Interviewer: The target is a DNA-binding transcriptional regulator with an XRE-family helix-turn-helix domain, from an unclassified Butyrivibrio: MVNIGERLKGARNKANMHQADAAKAMGMSRPTLSAIEAGKRQVKADEVIKFADLYGVEFQELMIDRSNDKSIVESERANRLMVYYTEFVKLSDNNQQKVIDFIKELNKRGGKS

The starting binder is a nanobody, numbered sequentially rather than by an antibody scheme: QVQLVESGGGVVQAGGSLRLSCAASGSSFSVIKMAWYRQAPGNVRRLVAAIIVSTGGTNYEDSVRGRFTISRDNAENTVSLQMNSLKPEDTAIYYCNVIYHPPGEPPYKKSWGQGTQVTVSS

Computed backbone of the complex, before any changes:
Amino acid sequence: MVNIGERLKGARNKANMHQADAAKAMGMSRPTLSAIEAGKRQVKADEVIKFADLYGVEFQELMIDRSNDKSIVESERANRLMVYYTEFVKLSDNNQQKVIDFIKELNKRGGKS
Amino acid sequence: QVQLVESGGGVVQAGGSLRLSCAASGSSFSVIKMAWYRQAPGNVRRLVAAIIVSTGGTNYEDSVRGRFTISRDNAENTVSLQMNSLKPEDTAIYYCNVIYHPPGEPPYKKSWGQGTQVTVSS
Repeated sequence: MVNIGERLKGARNKANMHQADAAKAMGMSRPTLSAIEAGKRQVKADEVIKFADLYGVEFQELMIDRSNDKSIVESERANRLMVYYTEFVKLSDNNQQKVIDFIKELNKRGGKS
Repeated sequence: QVQLVESGGGVVQAGGSLRLSCAASGSSFSVIKMAWYRQAPGNVRRLVAAIIVSTGGTNYEDSVRGRFTISRDNAENTVSLQMNSLKPEDTAIYYCNVIYHPPGEPPYKKSWGQGTQVTVSS
């Protein structure tokens, strides 16, 4: 089974980018990126989009686990992300940032009240 | 922000060559990656070639490897794509892309060119 961290590391190496440079581009520490690539830190959805842009790979290459059968929940999540990604990439850079900020705000609230 | 000016597109016969050029300009910024993407009718925009400033490393889509060459002029933030042995399936709008960050701001930003049409006829 290949997790998203391993897929991210593979995409970075394919893009010929040093880990330190990728971390700087993402606005995170190198140890944080190392933990993401090792599967020790969960990667956020907005981060996956930015990694895909940075490394020049398709979003689905990072999100799809092809090794074994997917759970129904994981397949449905991946399909929803593909639909949103398709619409997201059509937005202007300014509107993309507005969507990212909105997602961050929702995550802070988490539906907990 | 960073503005991109593309040139070099046009119509060419199969087997021919074209050279695309893209210059990045604007207020103070640091380039991380320069790239060319293409979009054929009815398809999504896909990476063709990229070059990483810090390493000089290049990356190519499999279908263009050995035929296309990306290069960068270190002094002018200009990226070029030499396209040889062109095929009709290379017909697309080609977009320049730059990934950069403003001084002192860790998250990268990106800019796209307006696109330049490349048409390869038989």

How does it sit?

Designer: Every structure and binding outcome here is a computed prediction, not a measurement. In CDR3, Tyr108 lies against the target's helical Ala25, Lys50 and Leu54, while Lys110 forms a salt bridge with target Asp53. CDR1 reaches the same helices, CDR2 meets the target's Asn16 loop, and framework Arg46 pairs with target Glu58.

Interviewer: Might T55H+P106M+Y108R+K110T be expected to bind more poorly?

Designer: Yes, poorer binding is expected, with no reliable pose. Losing the binder's Tyr108 ring and Lys110 salt bridge may explain it, but no mutation is isolated.

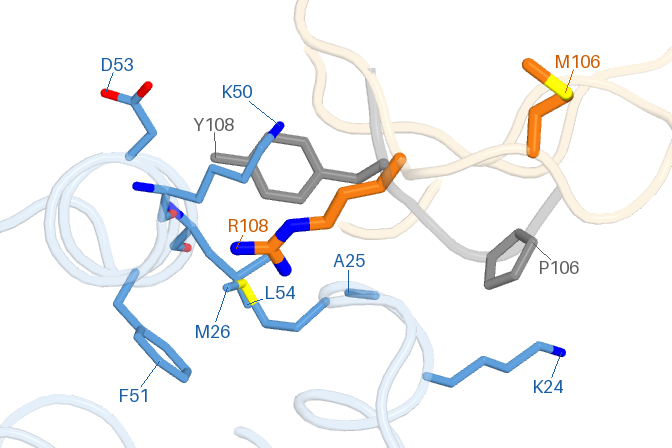
Y108R and P106M overlaid on the parent's pose, old side chains gray and new orange, with target residues including Ala25 and Leu54 blue. The close-ups each come from a single predicted structure, whose polar contacts are dashed; the discussion ignores those that don't recur across predictions.

Interviewer: Suppose K33S were present. Would this be a poorer binder?

Designer: Yes, by prediction. Binder Lys33 hydrogen-bonds to the backbone of target Asp53 and Leu54. Serine is probably too short to reach, though its placement is uncertain.

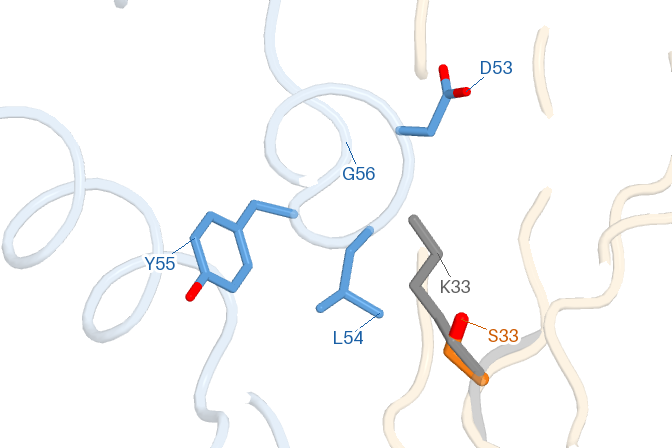
K33S overlaid on the parent's pose, near target Asp53 and Leu54.

Interviewer: Would P106N+S111G make the binder better?

Designer: Probably not; it looks unchanged. Binder Asn106 settles against target Gly27, which proline only grazes, but binder Ile99 loses its packing on target Leu54. Neither residue at 111 makes steady contact. The parent stays.

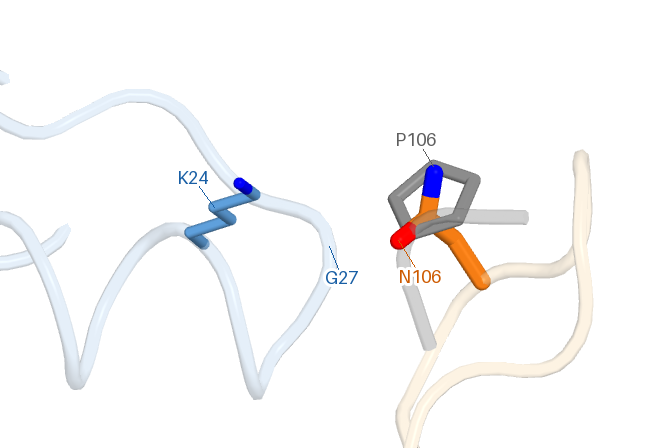
P106N near target Lys24 and Gly27.

Interviewer: Is P107G an upgrade or a downgrade?

Designer: Neither; a predicted sideways move, so it isn't kept. Proline and glycine both merely brush the target around Ala25 and Gly27, and binder Ile99 again loosens from target Leu54.

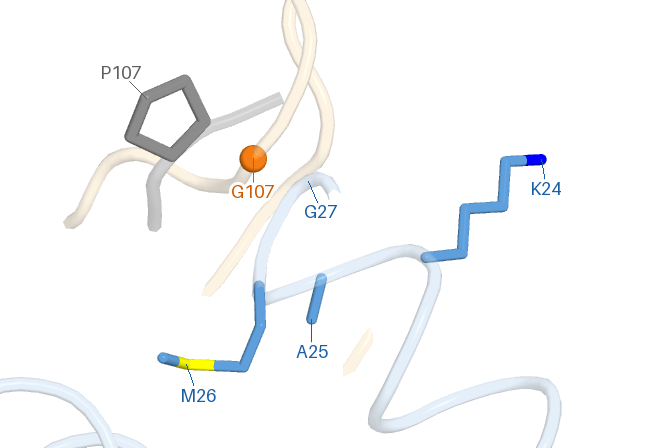
P107G beside target Lys24 through Gly27.

Interviewer: Is I52S+G57L+P106D+Y108Q favourable for binding?

Designer: No, it is predicted to be strongly unfavourable, with no dependable pose. The first three positions hardly touch the target in the parent, so I suspect replacing the binder's well-packed Tyr108 with a flexible, polar glutamine.

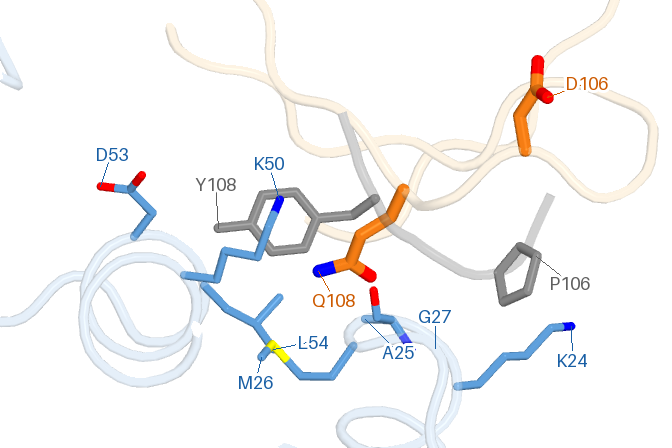
Y108Q and P106D overlaid on the parent's pose, near target Ala25, Gly27 and Leu54.

Interviewer: Might V31T+T55P bind more poorly?

Designer: Yes, poorer binding is expected, and the pose is unresolved. Binder Val31 has no steady contact, but Thr55 hydrogen-bonds to the target's Asn16 backbone and rests on its His18. Proline cannot donate that bond and may distort CDR2.

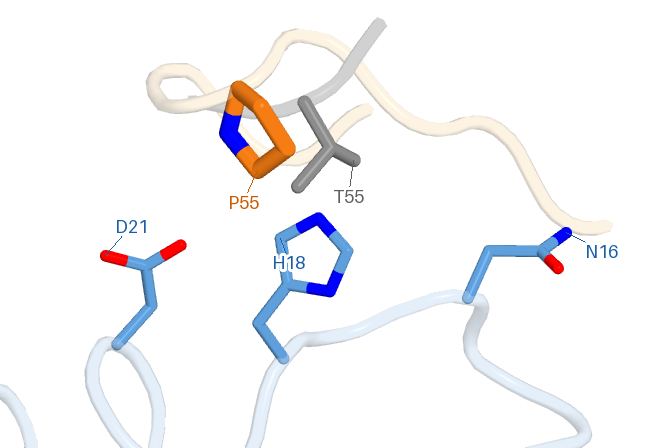
T55P near target Asn16, His18 and Asp21.

Interviewer: Suppose G57T were present. Would binding suffer?

Designer: Yes, it is predicted to. Binder Gly57 only grazes target Asn16, and the candidate has no clear pose, so contacts don't explain it. Perhaps this CDR2 turn dislikes branching near the backbone.

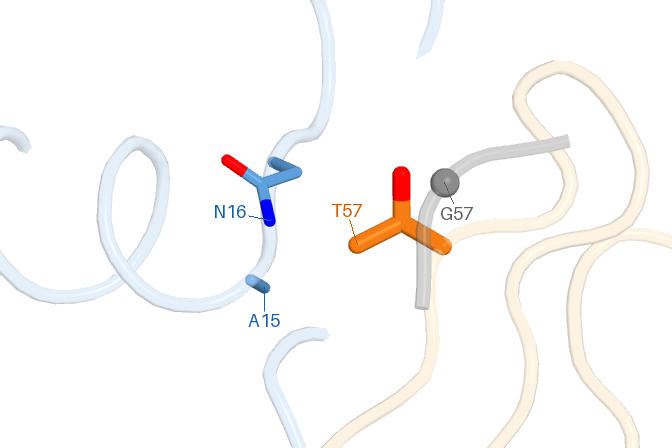
G57T near target Ala15 and Asn16.

Interviewer: Would I32M+K33Y+Y108V+K110Y improve the binder?

Designer: Probably not; it looks far worse and cannot be placed reliably. Both binder lysines that engage target Asp53 disappear, along with the ring at 108, while methionine replaces the isoleucine against target Ala25. Any of these could contribute.

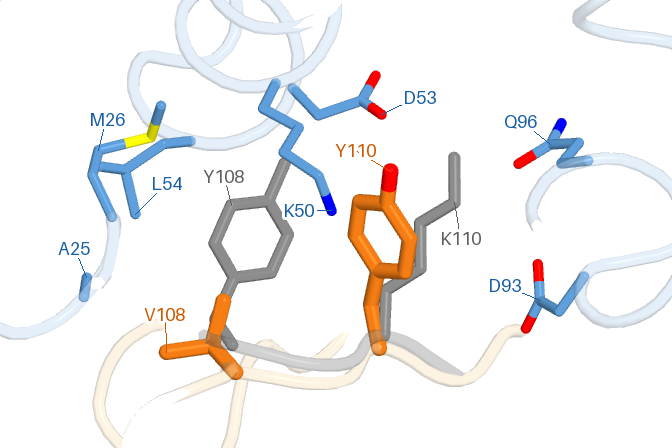
Y108V and K110Y overlaid on the parent's pose, near target Lys50, Asp53 and Leu54.

Interviewer: Is I32L+I52W+S54L+Y108H an upgrade or a downgrade?

Designer: A large predicted downgrade, without a settled pose. The binder gives up Ser54's hydrogen bond to target Asp21, adds bulk at 52 and reshapes both 32 and 108 against target Ala25. Histidine's smaller, more polar ring may suit that patch poorly.

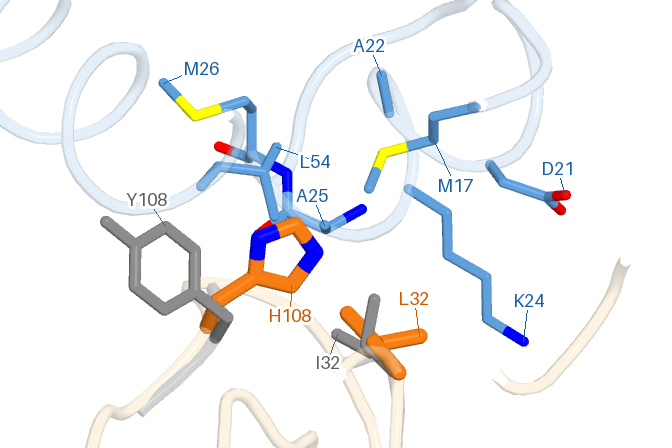
Y108H and I32L overlaid on the parent's pose, near target Asp21, Ala25 and Leu54.

Interviewer: Could you say whether P107T+Y108E is favourable?

Designer: It looks strongly unfavourable, with no trustworthy pose. Binder Pro107 makes only glancing contact, whereas glutamate at 108 would put negative charge near target Asp53 and remove aromatic packing, a plausible double penalty.

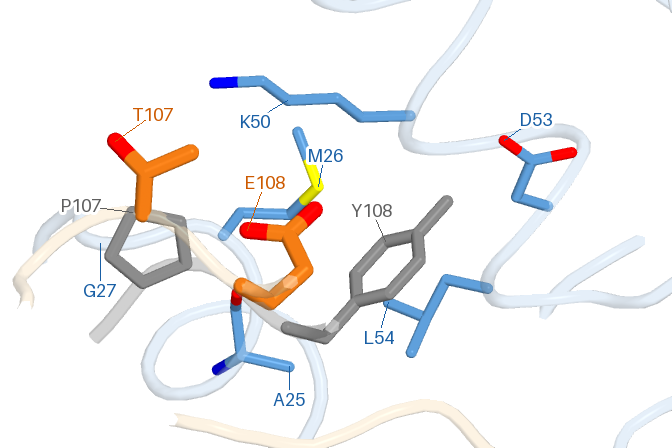
Y108E and P107T near target Ala25, Gly27 and Asp53.

Interviewer: Might Y108F be expected to bind more poorly?

Designer: No; it is predicted to bind better, and becomes the parent. Phenylalanine keeps the backbone hydrogen bond with target Ala25 and the ring's packing, which now extends to target Asp53. The hydroxyl's bond to the target's Lys50 backbone goes, as does binder Ile99's packing. I infer that this largely nonpolar site prefers a bare ring.

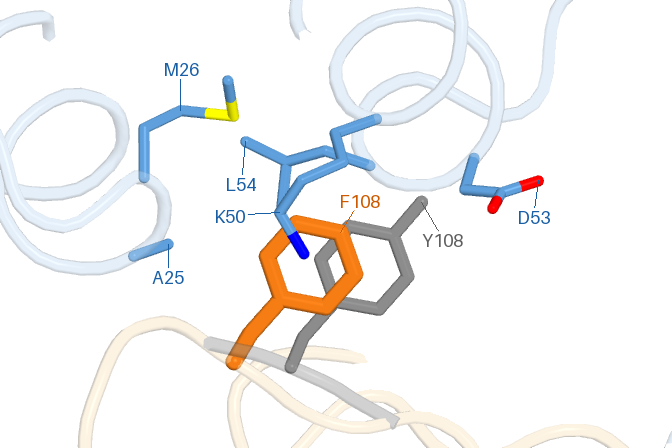
Y108F among target Ala25, Lys50, Asp53 and Leu54.

Interviewer: Suppose G57M+N59D were added. Would this be a poorer binder?

Designer: Yes, a far poorer one by prediction, with no clear pose. Binder Gly57 and Asn59 only skim target Asn16 and Lys14, respectively, so the contacts leave this drop unexplained.

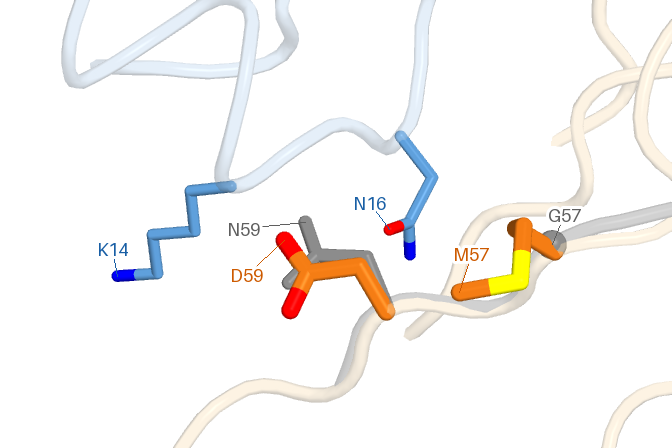
N59D and G57M overlaid on the parent's pose, near target Lys14 and Asn16.

Interviewer: Would F108Y+K110Y make the binder better?

Designer: Probably not; it looks far worse, and its placement is uncertain. The starting design accommodates tyrosine at 108, so suspicion falls mainly on losing the salt bridge from binder Lys110 to target Asp53.

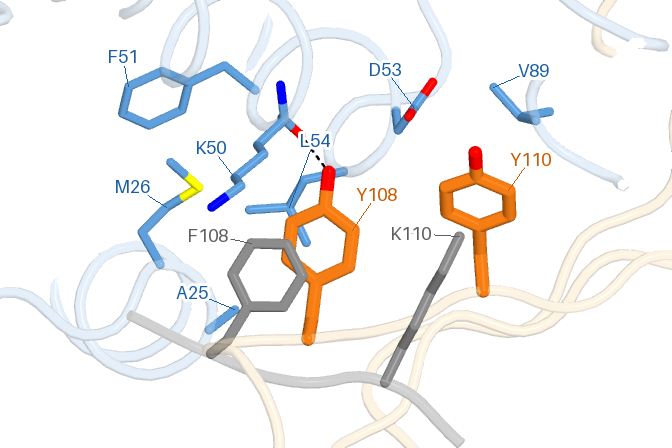
F108Y and K110Y near target Lys50, Asp53 and Leu54.

Interviewer: Is K33R+I99L an upgrade or a downgrade?

Designer: A predicted upgrade, and both mutations carry forward. Binder Arg33 keeps lysine's hydrogen bonds to the backbone of target Asp53 and Leu54. Binder Leu99 nestles against that same leucine, which isoleucine only brushes in the parent. A closer hydrophobic fit may help, but the credit cannot be divided.

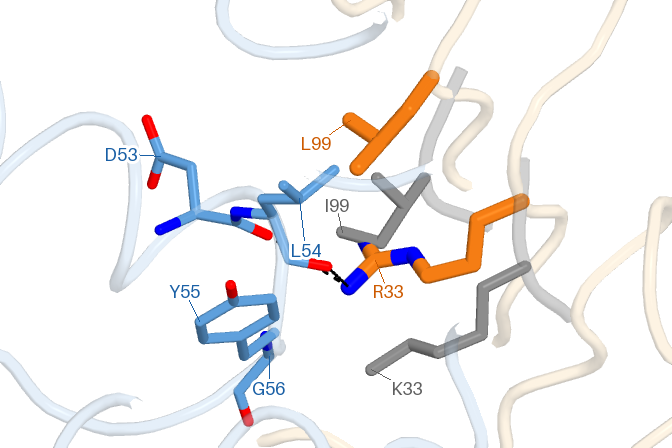
K33R and I99L near target Asp53 and Leu54.

Interviewer: Is F108T a favourable change?

Designer: No, it is computed to be strongly unfavourable, with no reliable pose. Binder Phe108 spans target Ala25, Lys50, Asp53 and Leu54, and small, polar threonine presumably cannot cover that surface. This single mutation isolates the position's importance.

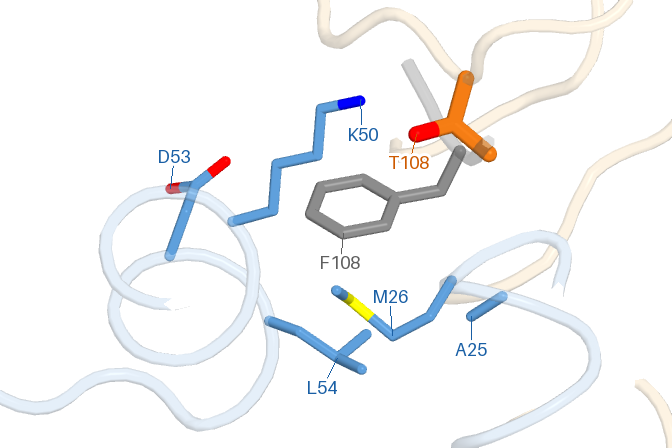
F108T among target Ala25, Lys50, Asp53 and Leu54.

Interviewer: Might H101R+F108P bind more poorly?

Designer: Yes, far poorer binding is expected, and no pose is convincing. Proline removes both the ring and the backbone NH available for pairing with target Ala25. Binder His101 rests on target Lys24 and Ala25, where arginine might meet charge repulsion.

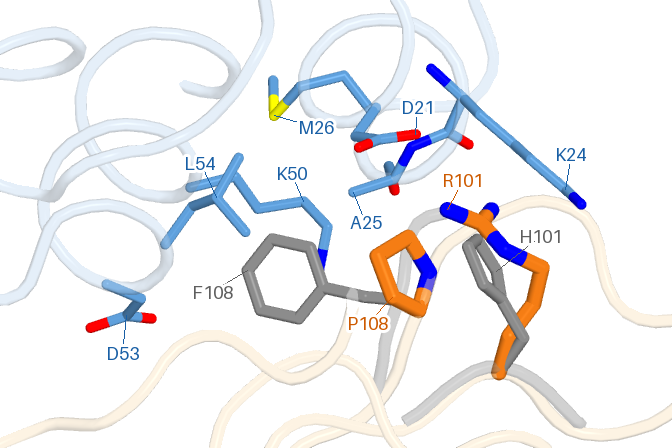
F108P and H101R overlaid on the parent's pose, near target Lys24, Ala25 and Leu54.

Interviewer: Suppose V53A+G57A+H101F+K109S were present. Would the binder be poorer?

Designer: No, it is predicted to be better, and all four join the parent. Binder Phe101 lies on target Lys24 and Ala25 as histidine does, perhaps suiting their nonpolar carbons better, though no mutation is isolated. Binder positions 53 and 109 still lack steady contact, and 57 still grazes target Asn16. The gain comes despite binder Arg33, Ser54 and Thr55 losing hydrogen bonds to target Leu54, Asp21 and Asn16, respectively.

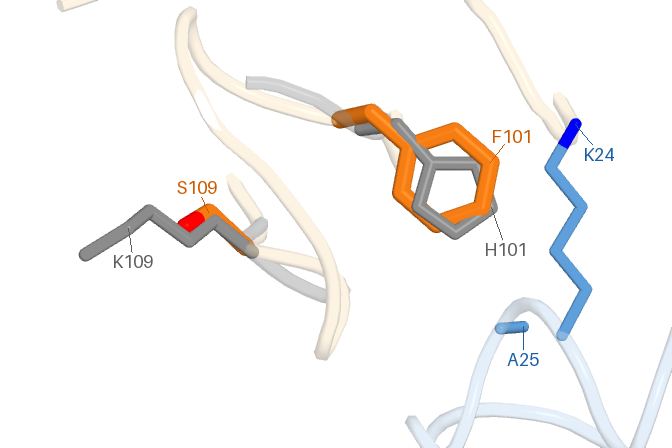
H101F and K109S, with target Lys24 and Ala25.

Interviewer: Would A57R make the binder better?

Designer: Probably not; it looks unchanged, so alanine stays. Arginine lies more fully against target Asn16, and binder Asn59 gains a hydrogen bond to the target's Ala15 backbone. Extra contacts need not improve predicted binding.

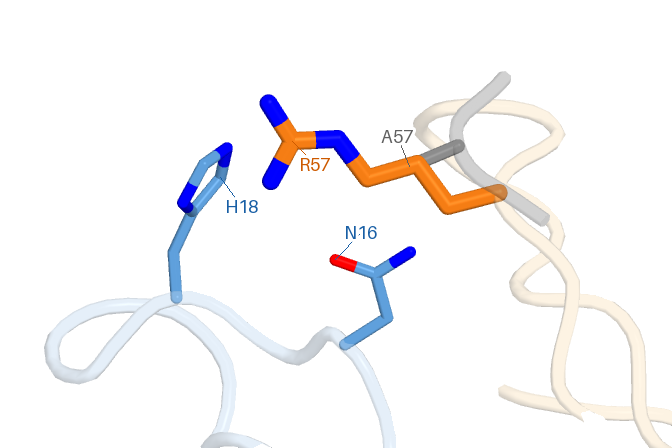
A57R near target Asn16 and His18.

Interviewer: Is T55N+T58Q+F101Y+F108I an upgrade or a downgrade?

Designer: A large predicted downgrade, with no settled pose. Binder Thr55 hardly touches target His18, Thr58 bonds to target Asn16 through its own backbone, and position 101 stays aromatic. That makes trading the flat Phe108 for branched isoleucine my main suspect.

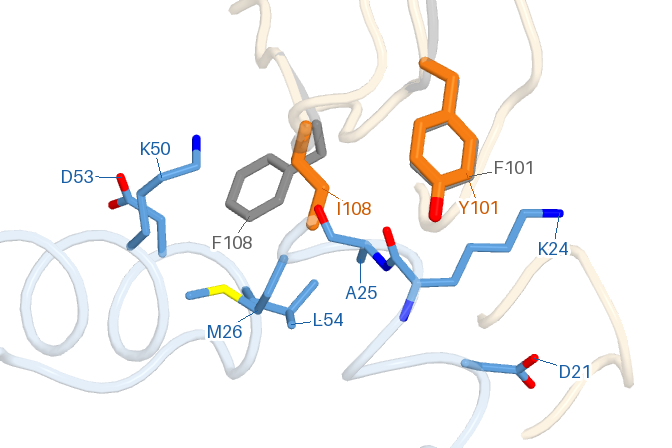
F108I and F101Y overlaid on the parent's pose, near target Lys24, Ala25 and Leu54.

Interviewer: Which design comes out best overall?

Designer: The one carrying K33R+V53A+G57A+I99L+H101F+Y108F+K109S. It is predicted to bind far better than the start, with moderate confidence in its interface: QVQLVESGGGVVQAGGSLRLSCAASGSSFSVIRMAWYRQAPGNVRRLVAAIIASTGATNYEDSVRGRFTISRDNAENTVSLQMNSLKPEDTAIYYCNVLYFPPGEPPFSKSWGQGTQVTVSS

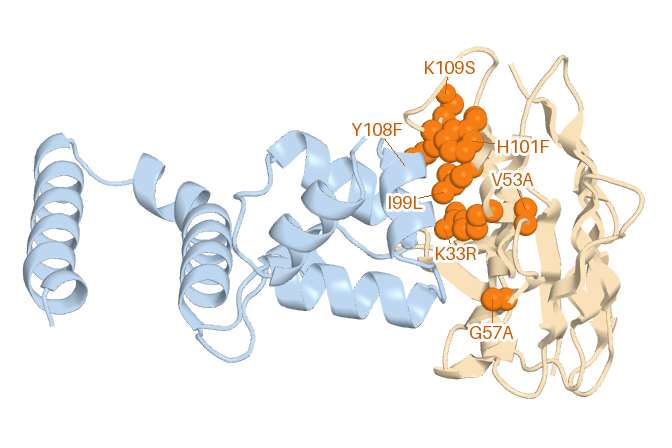
The final complex, target pale blue and binder pale orange, with side chains that differ from the start as orange spheres.

Interviewer: What does this target want from a binder?

Designer: The predictions favour phenylalanine at binder position 108, covering target Ala25, Lys50, Asp53 and Leu54 and anchored by backbone hydrogen bonds. Beside it, they favour a positive Lys110 against target Asp53. Nonpolar Leu99 and Phe101 and a long, basic Arg33 also appear suitable, although each arrives with other mutations, and Arg33 is not among the final steady contacts.

Around that core, binder Arg46 pairs with target Glu58, Leu47 rests on target Gly56, Pro107 meets target Met26 and Lys50, and the Thr58 backbone bonds to target Asn16.

The predictions argue against threonine at binder positions 108 or 57 and serine at 33. From combined mutations, and so less certainly, they also discourage removing Lys110, putting proline at 55, or giving 108 a charged, small or non-aromatic side chain.